Side-chain replacements in a nanobody against an Arcobacteraceae CobQ/CobB/MinD/ParA nucleotide binding domain-containing protein

Target sequence: MSNLTIITFANFRSGGKSSAARLLAERTKSSILNFDTQRDAEHYNAVNTINIQENKTIRRNDKELILSDDLTEQTISSKSGFLICDLGGYFDPRVNELESDFYMLPSFTDYESIRETLRTAKYILKKLPRAKIVFILNFAFLTTSKEREKAAEDFKEQLEINMLDQYKTILMPRSNIFAKLVNDLKKEEDLINENRTLKSSYKGVRTFVDELADTINYKG

Starting nanobody (VHH) sequence: QVQLVESGGGSVQAGGSLRLSCAASGKISIYWDMGWFRQAPGKEREGVAALELYDGRTYYADSVKGRFTVSLDNAKNTVYLQMNSLKPEDTALYYCAADLWLGDNLNDREFVDYWGQGTQVTVSA

Predicted starting complex, target first:
Amino acid sequence: MSNLTIITFANFRSGGKSSAARLLAERTKSSILNFDTQRDAEHYNAVNTINIQENKTIRRNDKELILSDDLTEQTISSKSGFLICDLGGYFDPRVNELESDFYMLPSFTDYESIRETLRTAKYILKKLPRAKIVFILNFAFLTTSKEREKAAEDFKEQLEINMLDQYKTILMPRSNIFAKLVNDLKKEEDLINENRTLKSSYKGVRTFVDELADTINYKG
Amino acid sequence: QVQLVESGGGSVQAGGSLRLSCAASGKISIYWDMGWFRQAPGKEREGVAALELYDGRTYYADSVKGRFTVSLDNAKNTVYLQMNSLKPEDTALYYCAADLWLGDNLNDREFVDYWGQGTQVTVSA
């Protein structure tokens, strides 16, 4: 008998939420609850994904998530003890209605992404002051180590200025593996076996997923 | 953490000018918007002017366009409101705001992280 741990991936702007959420779900053998109404979650590496309609109200207890509307009520439990919520786009009000154990905030490194990431964190903390925020800084559009190092340093400074530096930041590497997982419905191991040039890039992705899993206290 | 301290308020005759200053203690973020609001007695606080720190884009209430100018001095961490051609209806307590989240206009704000204490502007006929 284990308590349910809920991990919510949120950002009011896109920051690579779906790739990170899916990799964590595959590692933990957990279902994804997809709240992004503009995306069906079919074809994601046999990870069980449940699309949540906008009219559903959500709540939780220690064991399960409860979804309801005017006509029905559905409970969702987890054999792994983990559920991963991929919240929808800008200003999804459910970001604060569901009391998650972790709030993962992925961000690209451009101005608007960082601005919205800081705002998302502040929005969550204003309503849920004890929320466990985890930032994910996504290097998808930075091709040099110098650019990535500068972006990480600049992001750390902004966390300090905004009084958010108590929260962990996980660096998400640039890798073609993320695009292949989303587009080709393949497990990470299958991608390594098919392409030896991806083996070095995969080590970075594996380290990232290991850090995600460790952060949520997943013990495999 | 930032503290905002307004100064430059006072009394002036109609047609006169004043410059308000808002000094920020500590670093300000390029990801913030900052702005000026005012509240006359018995009225709701209303937006006057705002500035996006990243690219310097400015916004003004219709009642002050062409008369007021908002600006930033990065070296001093200070936002200014230059008020020209002042009218009695500009009489109010003026507040500085930082990390300002606006919707469609200056009076459609979602959050403000930091408010100043305000500085009084009084314009006599």

Numbering is sequential along each chain and follows no antibody scheme. All structures and changes in binding are computational predictions, not measurements.

The site is mostly helical. Binder CDR1 meets target Tyr111, Ile114, Leu118 and Ile161, along with the polar Gln158 and Asn162. CDR3 meets a basic stretch comprising target Arg119, Lys122, Tyr123 and Lys126. Binder Asp33 pairs with target Arg115 and Arg119, and binder Asp99 and Asp113 with target Lys122. Each mutant is made from the best design so far, the baseline, and compared with it.

1. The mutant combining isoleucine 30 to arginine, leucine 53 to arginine, aspartate 55 to serine and arginine 109 to proline is predicted to bind more strongly, and becomes the baseline. In CDR1, Ile30 only grazes target Tyr111, whereas Arg30 makes a backbone hydrogen bond to it and a salt bridge with target Asp154. The other replaced positions make no lasting contact before or after. Elsewhere, binder Leu100 gains packing against target Leu118 and Asn162, binder Tyr114 hydrogen-bonds to the target Ile161 backbone, and binder Asp33 loses target Arg119. Arg30 is a plausible contributor, but its effect is not isolated.

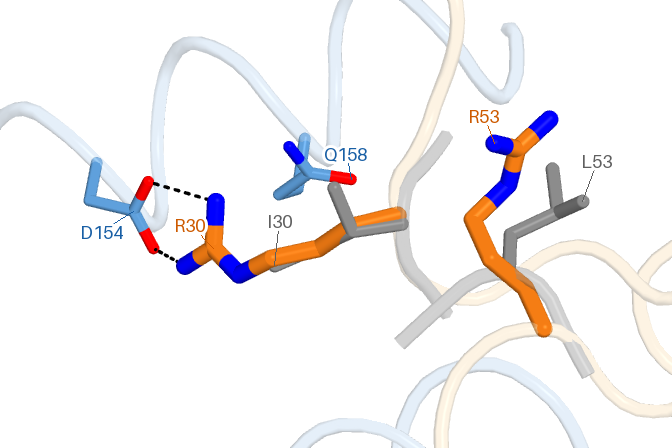
Isoleucine 30 to arginine and leucine 53 to arginine, with old side chains gray, new ones orange, and target Asp154 and Gln158 blue. Dashes in these pictures mark polar contacts in a single prediction; only those that persist from model to model count as bonds in the text.

2. With serine 29 to asparagine, tyrosine 31 to lysine, leucine 100 to isoleucine and phenylalanine 111 to leucine, predicted association deteriorates sharply. No reliable complex emerges. In the baseline, binder Ser29 hydrogen-bonds to target Gln158, and binder Tyr31 rests against target Tyr111, Ile114, Arg115, Leu118 and Gln158. Lysine would put a positive charge in this largely hydrophobic patch, beside an arginine, though the other replacements may share the blame.

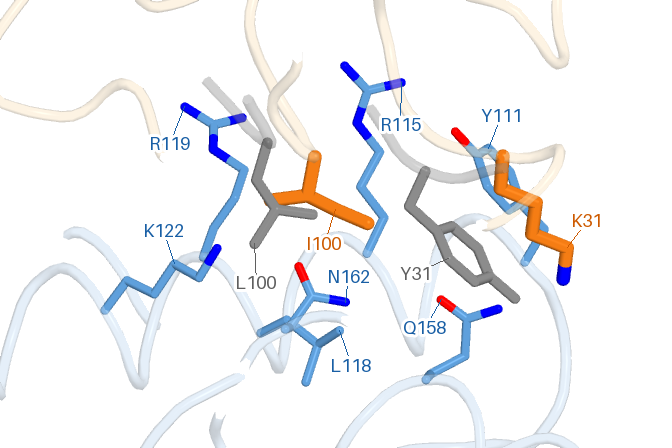
Tyrosine 31 to lysine and leucine 100 to isoleucine, with target Tyr111, Arg115, Leu118 and Lys122.

3. For isoleucine 28 to glycine, serine 29 to leucine, tyrosine 54 to leucine and aspartate 99 to glutamate, the prediction is much weaker binding. The binding mode becomes uncertain. Leucine cannot reproduce the hydrogen bonding of binder Ser29 with target Gln158, or the aromatic packing of CDR2 Tyr54 against target Tyr111. Binder Ile28 and Asp99 make little or no contact in this baseline, although glycine may loosen CDR1.

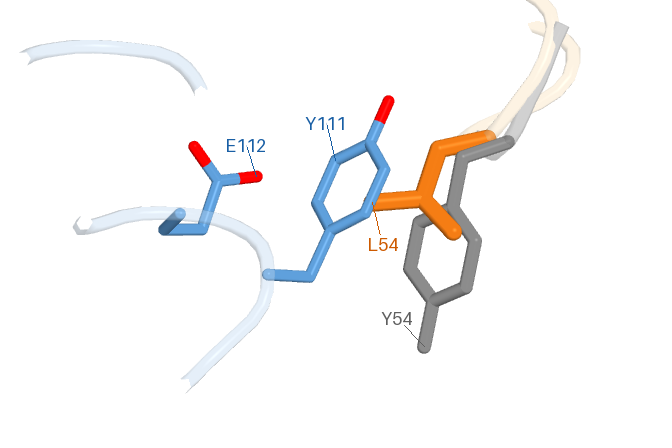
Tyrosine 54 to leucine, overlaid on the baseline pose, with target Tyr111 and Glu112.

4. The modelled affinity conferred by serine 29 to leucine, arginine 30 to isoleucine, tyrosine 31 to glutamate and tyrosine 54 to threonine falls far below that of the baseline. The binder cannot be placed reliably. The replaced residues all contact target Tyr111 or Gln158, and Arg30 also pairs with target Asp154. Since the starting design accommodates Ile30, that reversion alone seems an unlikely explanation.

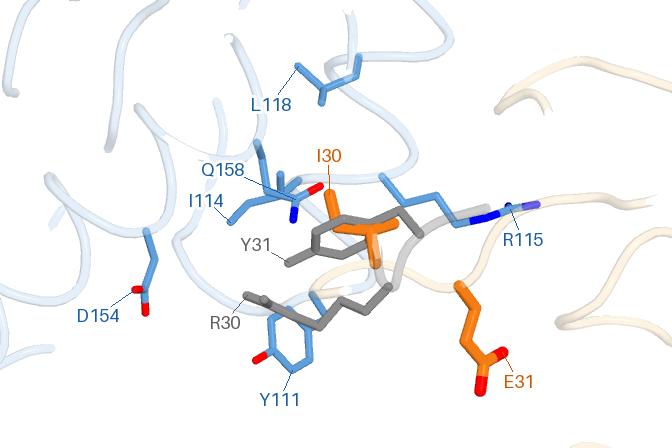
Arginine 30 to isoleucine and tyrosine 31 to glutamate, with target Tyr111, Leu118, Asp154 and Gln158.

5. The mutant carrying aspartate 104 to serine and phenylalanine 111 to leucine is expected to bind about as strongly as the baseline, and is not retained. In CDR3, Ser104 gives up a salt bridge with target Arg119, while Leu111 lies against target Lys126 as phenylalanine does. The bridge appears dispensable here, and an aliphatic side chain seems sufficient against the hydrocarbon part of the lysine.

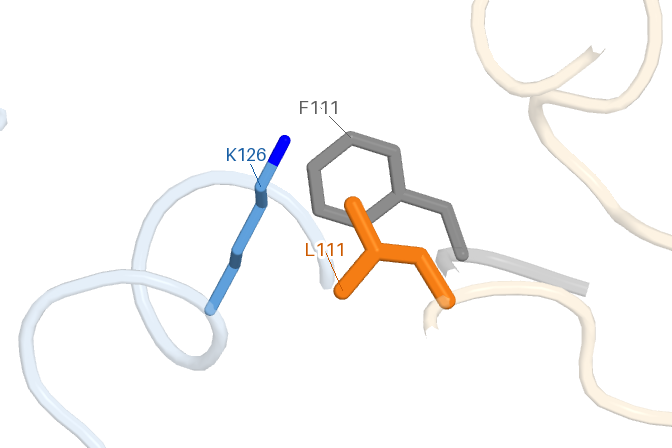
Phenylalanine 111 to leucine, with target Lys126.

6. With isoleucine 28 to leucine, tyrosine 54 to leucine, leucine 100 to proline and phenylalanine 111 to glycine, computed association worsens greatly. No dependable pose is found. Binder Leu100 ordinarily touches target Leu118, Lys122 and Asn162, and its backbone hydrogen-bonds to target Arg119. Proline may distort this arrangement, while Gly111 has no side chain to offer target Lys126.

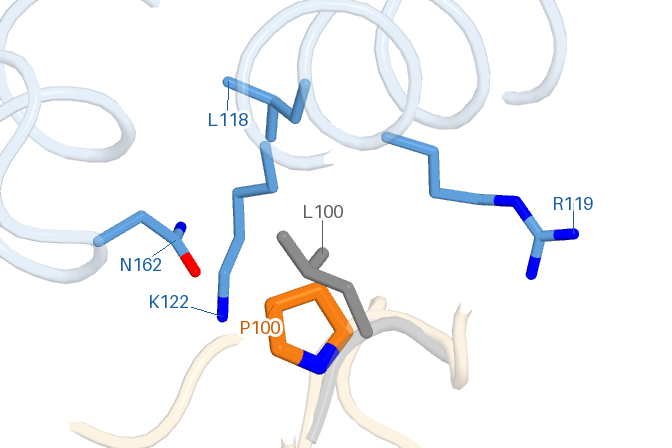
Leucine 100 to proline, overlaid on the baseline pose, with target Leu118, Arg119, Lys122 and Asn162.

7. For tryptophan 32 to tyrosine, the prediction is a large loss of binding. The complex is no longer well defined. In CDR1, Trp32 covers target Ile161 and hydrogen-bonds to target Asn162. Tyrosine is also an aromatic donor, so this single replacement suggests that the size and geometry of the indole matter.

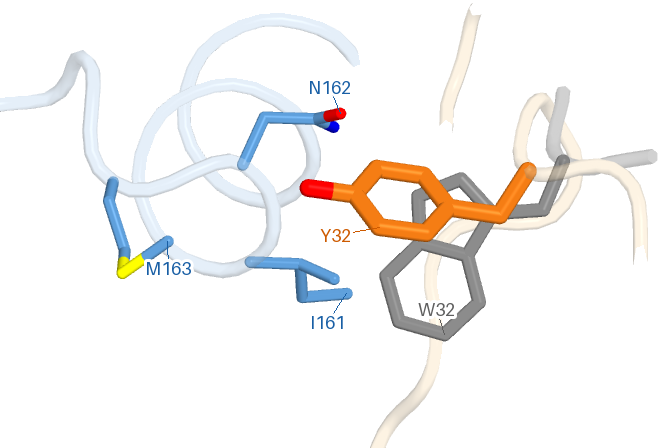
Tryptophan 32 to tyrosine, with target Ile161, Asn162 and Met163.

8. The predicted affinity conferred by arginine 30 to glycine, aspartate 99 to glutamate, phenylalanine 111 to isoleucine and aspartate 113 to glutamate trails the baseline by a wide margin. The pose is unresolved. Binder Gly30 cannot form a salt bridge with target Asp154, and lengthening binder Asp113 could misalign its pairing with target Lys122. The individual effects cannot be separated.

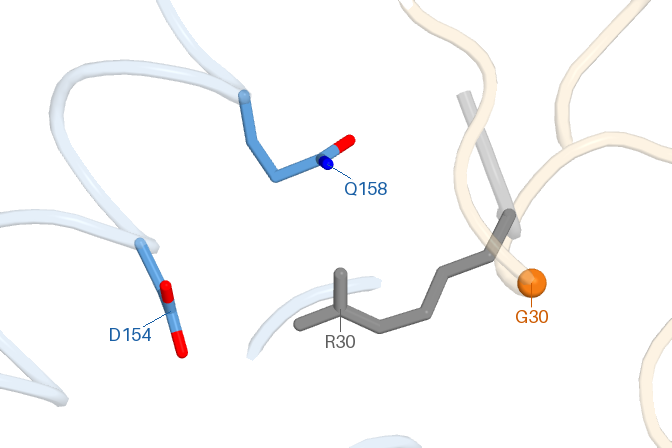
Arginine 30 to glycine, with target Asp154 and Gln158.

9. The mutant with arginine 30 to serine, tryptophan 32 to phenylalanine, arginine 57 to serine and asparagine 107 to lysine is predicted to bind far less strongly. It yields no trustworthy complex. Binder Arg57 and Asn107 have no stable contacts to lose, but Ser30 lacks the charge that pairs with target Asp154, and Phe32 lacks a side-chain donor for target Asn162. The result is consistent with a need for tryptophan.

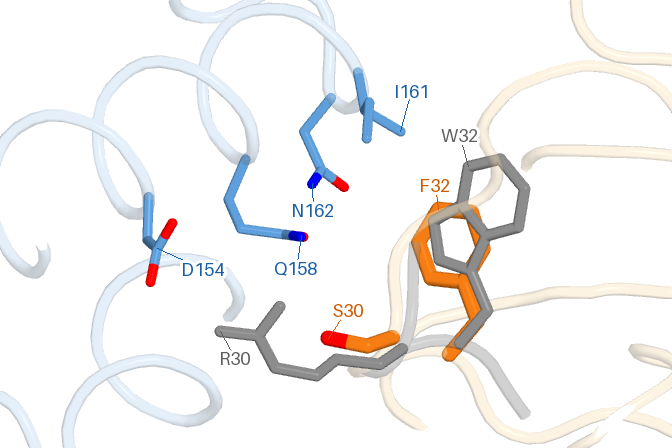
Arginine 30 to serine and tryptophan 32 to phenylalanine, with target Asp154, Gln158, Ile161 and Asn162.

10. With arginine 30 to leucine, tryptophan 101 to aspartate, aspartate 104 to isoleucine and tyrosine 114 to aspartate, modelled association declines steeply. Placement is again uncertain. In CDR3, Trp101 spans target Phe12, Arg119 and Tyr123, a surface that aspartate probably cannot cover despite its complementary charge. The side chains that pair with target Asp154 and Arg119 and reach the Ile161 backbone are also replaced.

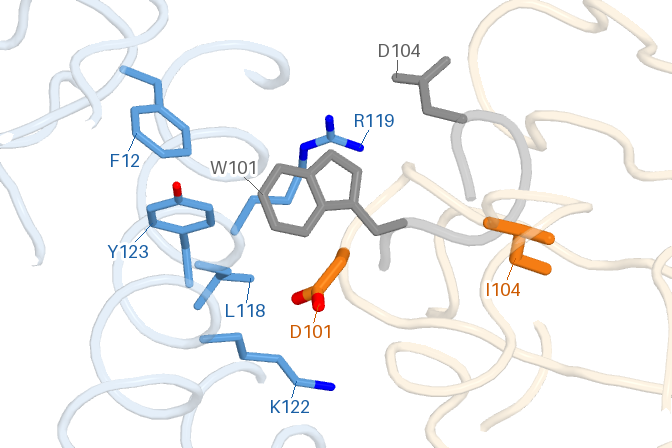
Tryptophan 101 to aspartate and aspartate 104 to isoleucine, overlaid on the baseline pose, with target Phe12, Arg119 and Tyr123.

11. For lysine 27 to serine and leucine 100 to proline, computed binding is much poorer. No credible pose results. Serine probably falls short of target Ile161, which binder Lys27 contacts. Both mutants containing Pro100 fare badly, suggesting that its rigid ring disturbs CDR3 near target Leu118 and Arg119, although neither isolates it.

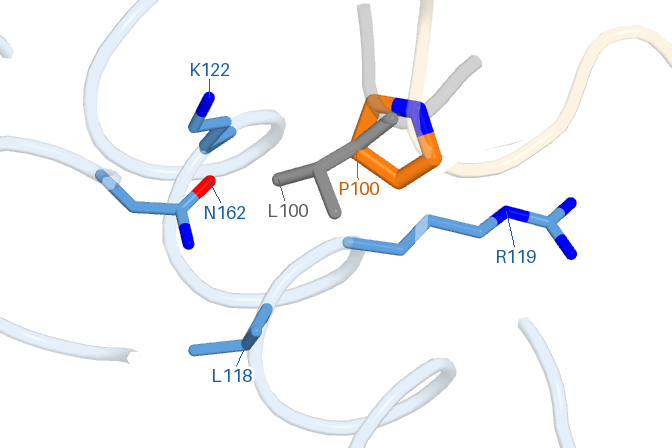
Leucine 100 to proline, with target Leu118, Arg119, Lys122 and Asn162.

12. The predicted affinity conferred by glutamate 110 to aspartate exceeds that of the baseline, and the replacement is carried forward. In CDR3, Glu110 has no persistent partner, whereas Asp110 makes a backbone hydrogen bond to target Lys126. Binder Trp101 and Phe111 gain packing against target Lys122, with Phe111 adding a backbone hydrogen bond, while binder Leu100 loses target Asn162. As the charge is unchanged, the shorter side chain may help the loop settle against the helix.

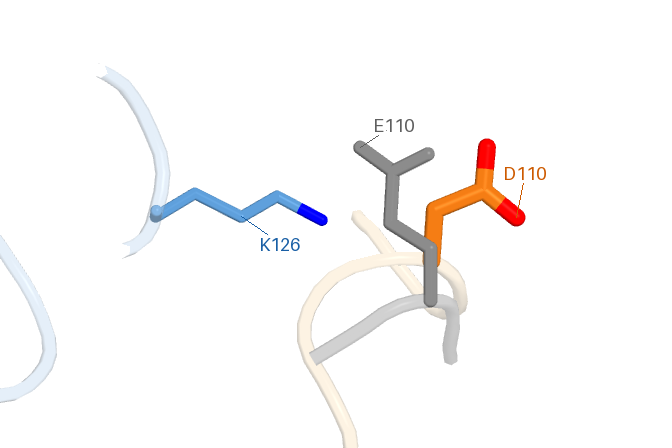
Glutamate 110 to aspartate, with target Lys126.

13. The mutant combining aspartate 104 to glutamate and tyrosine 114 to phenylalanine is expected to bind more strongly, and becomes the baseline. Binder Glu104 preserves the salt bridge with target Arg119. Binder Tyr114 by now only skims target Ile161 and Met163, whereas Phe114 sits against Met163. Losing the hydroxyl may suit this nonpolar neighbor, but either replacement could account for the gain.

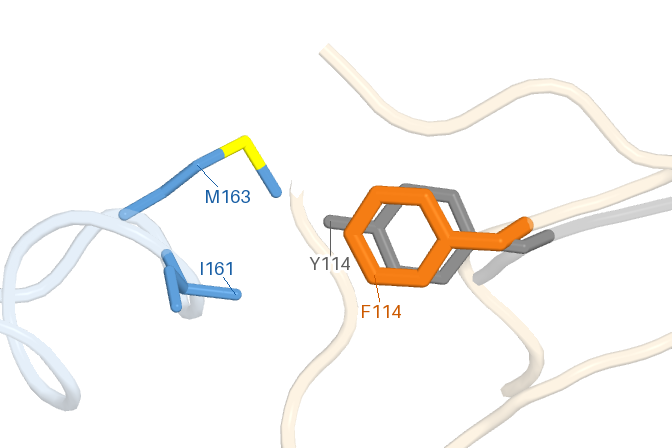
Tyrosine 114 to phenylalanine, with target Ile161 and Met163.

14. With tyrosine 31 to asparagine and leucine 100 to phenylalanine, predicted association deteriorates severely. The interface cannot be modelled with confidence. Both original residues touch target Leu118. Asparagine may underfill the space left by the tyrosine ring, while phenylalanine may crowd target Leu118 and Lys122.

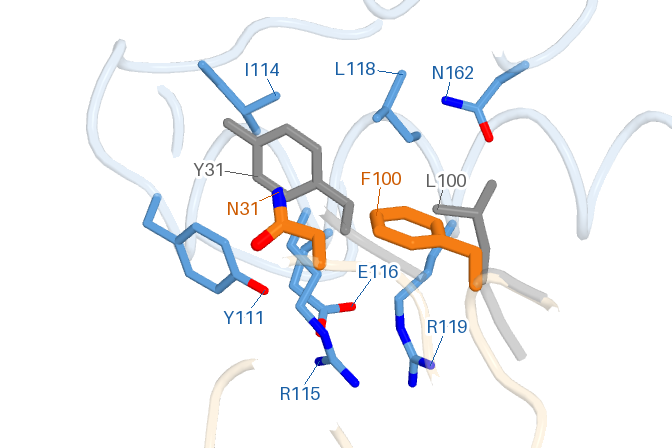
Tyrosine 31 to asparagine and leucine 100 to phenylalanine, overlaid on the baseline pose, with target Tyr111, Arg115, Leu118 and Arg119.

15. For lysine 27 to glutamate and tyrosine 31 to aspartate, the prediction is far weaker binding. No clear binding mode remains. Acids replace the binder residues facing target Ile161 and the patch around target Ile114 and Leu118, where burying a charge is probably costly. Lysine, glutamate, asparagine and aspartate at binder position 31 all accompany large losses, though always alongside other replacements.

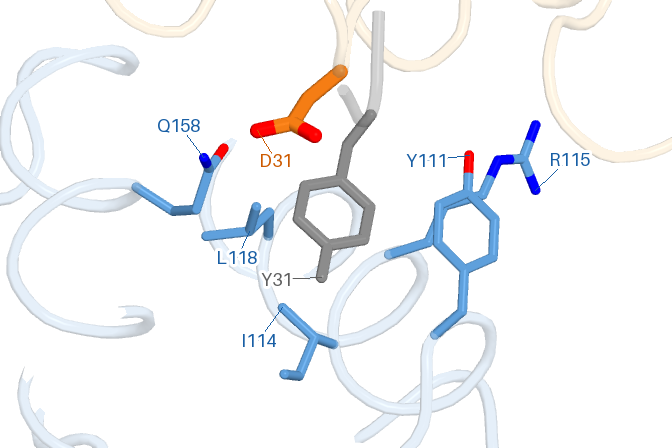
Tyrosine 31 to aspartate, overlaid on the baseline pose, with target Tyr111, Ile114, Arg115, Leu118 and Gln158.

16. Changing tyrosine 54 to arginine leaves computed affinity roughly matched to the baseline, which is kept. Both CDR2 side chains lie against target Tyr111. The flat guanidinium group can plausibly stand in for a ring against this aromatic partner.

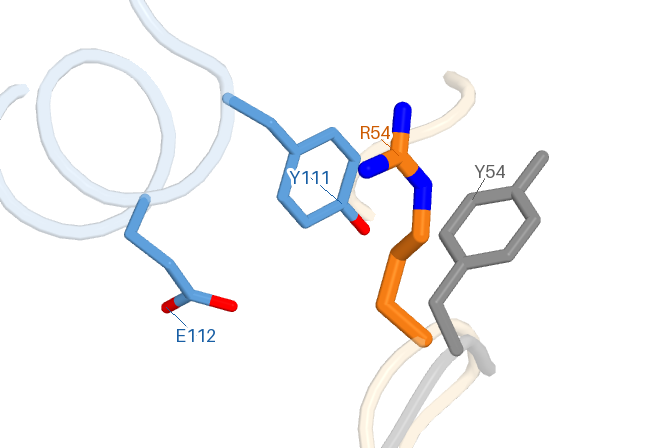
Tyrosine 54 to arginine, with target Tyr111 and Glu112.

The best design is mutant 13, which is predicted to bind far better than the starting nanobody and has a confidently modelled interface. It carries Arg30, Arg53, Ser55, Glu104, Pro109, Asp110 and Phe114.

Final sequence: QVQLVESGGGSVQAGGSLRLSCAASGKISRYWDMGWFRQAPGKEREGVAALERYSGRTYYADSVKGRFTVSLDNAKNTVYLQMNSLKPEDTALYYCAADLWLGENLNDPDFVDFWGQGTQVTVSA

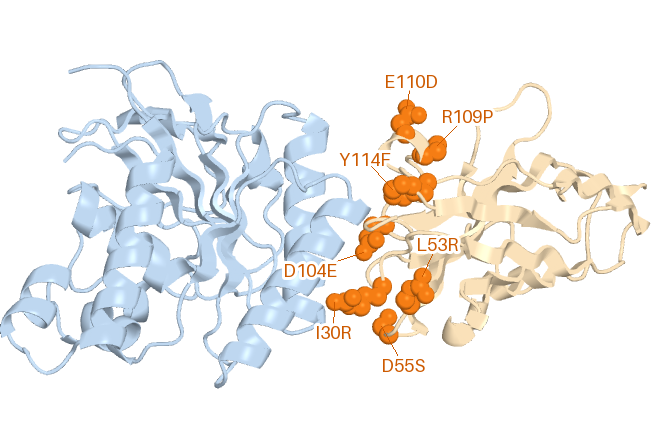
The final complex, with the target pale blue, the binder pale orange and side chains that differ from the start as orange spheres.

The predictions favor a binder with aromatic and aliphatic anchors flanked by acids. In CDR1, they favor Tyr31 against the hydrophobic patch around target Leu118, Trp32 against target Ile161 and Asn162, and a small hydrogen-bonding residue, Ser29, beside target Gln158. Binder Arg30 keeps its backbone bond to target Tyr111, although its bridge to target Asp154 is absent from the final model. In CDR3, they favor Leu100 and Trp101 along the basic helix, Phe114 against target Met163, and the shorter acid at position 110, even though its direct contact does not persist. Binder Asp33 and Glu52 complement target Arg115, binder Glu104 meets target Arg119, and binder Asp99 and Asp113 meet target Lys122.

Binder position 54 tolerates arginine, and position 111 appears to tolerate leucine in the earlier baseline. The clearest thing to avoid is a smaller ring at position 32. On the less direct evidence of combined replacements, the predictions also disfavor charged or small polar residues at position 31, proline or a reshaped side chain at 100, and loss of the ring at 101.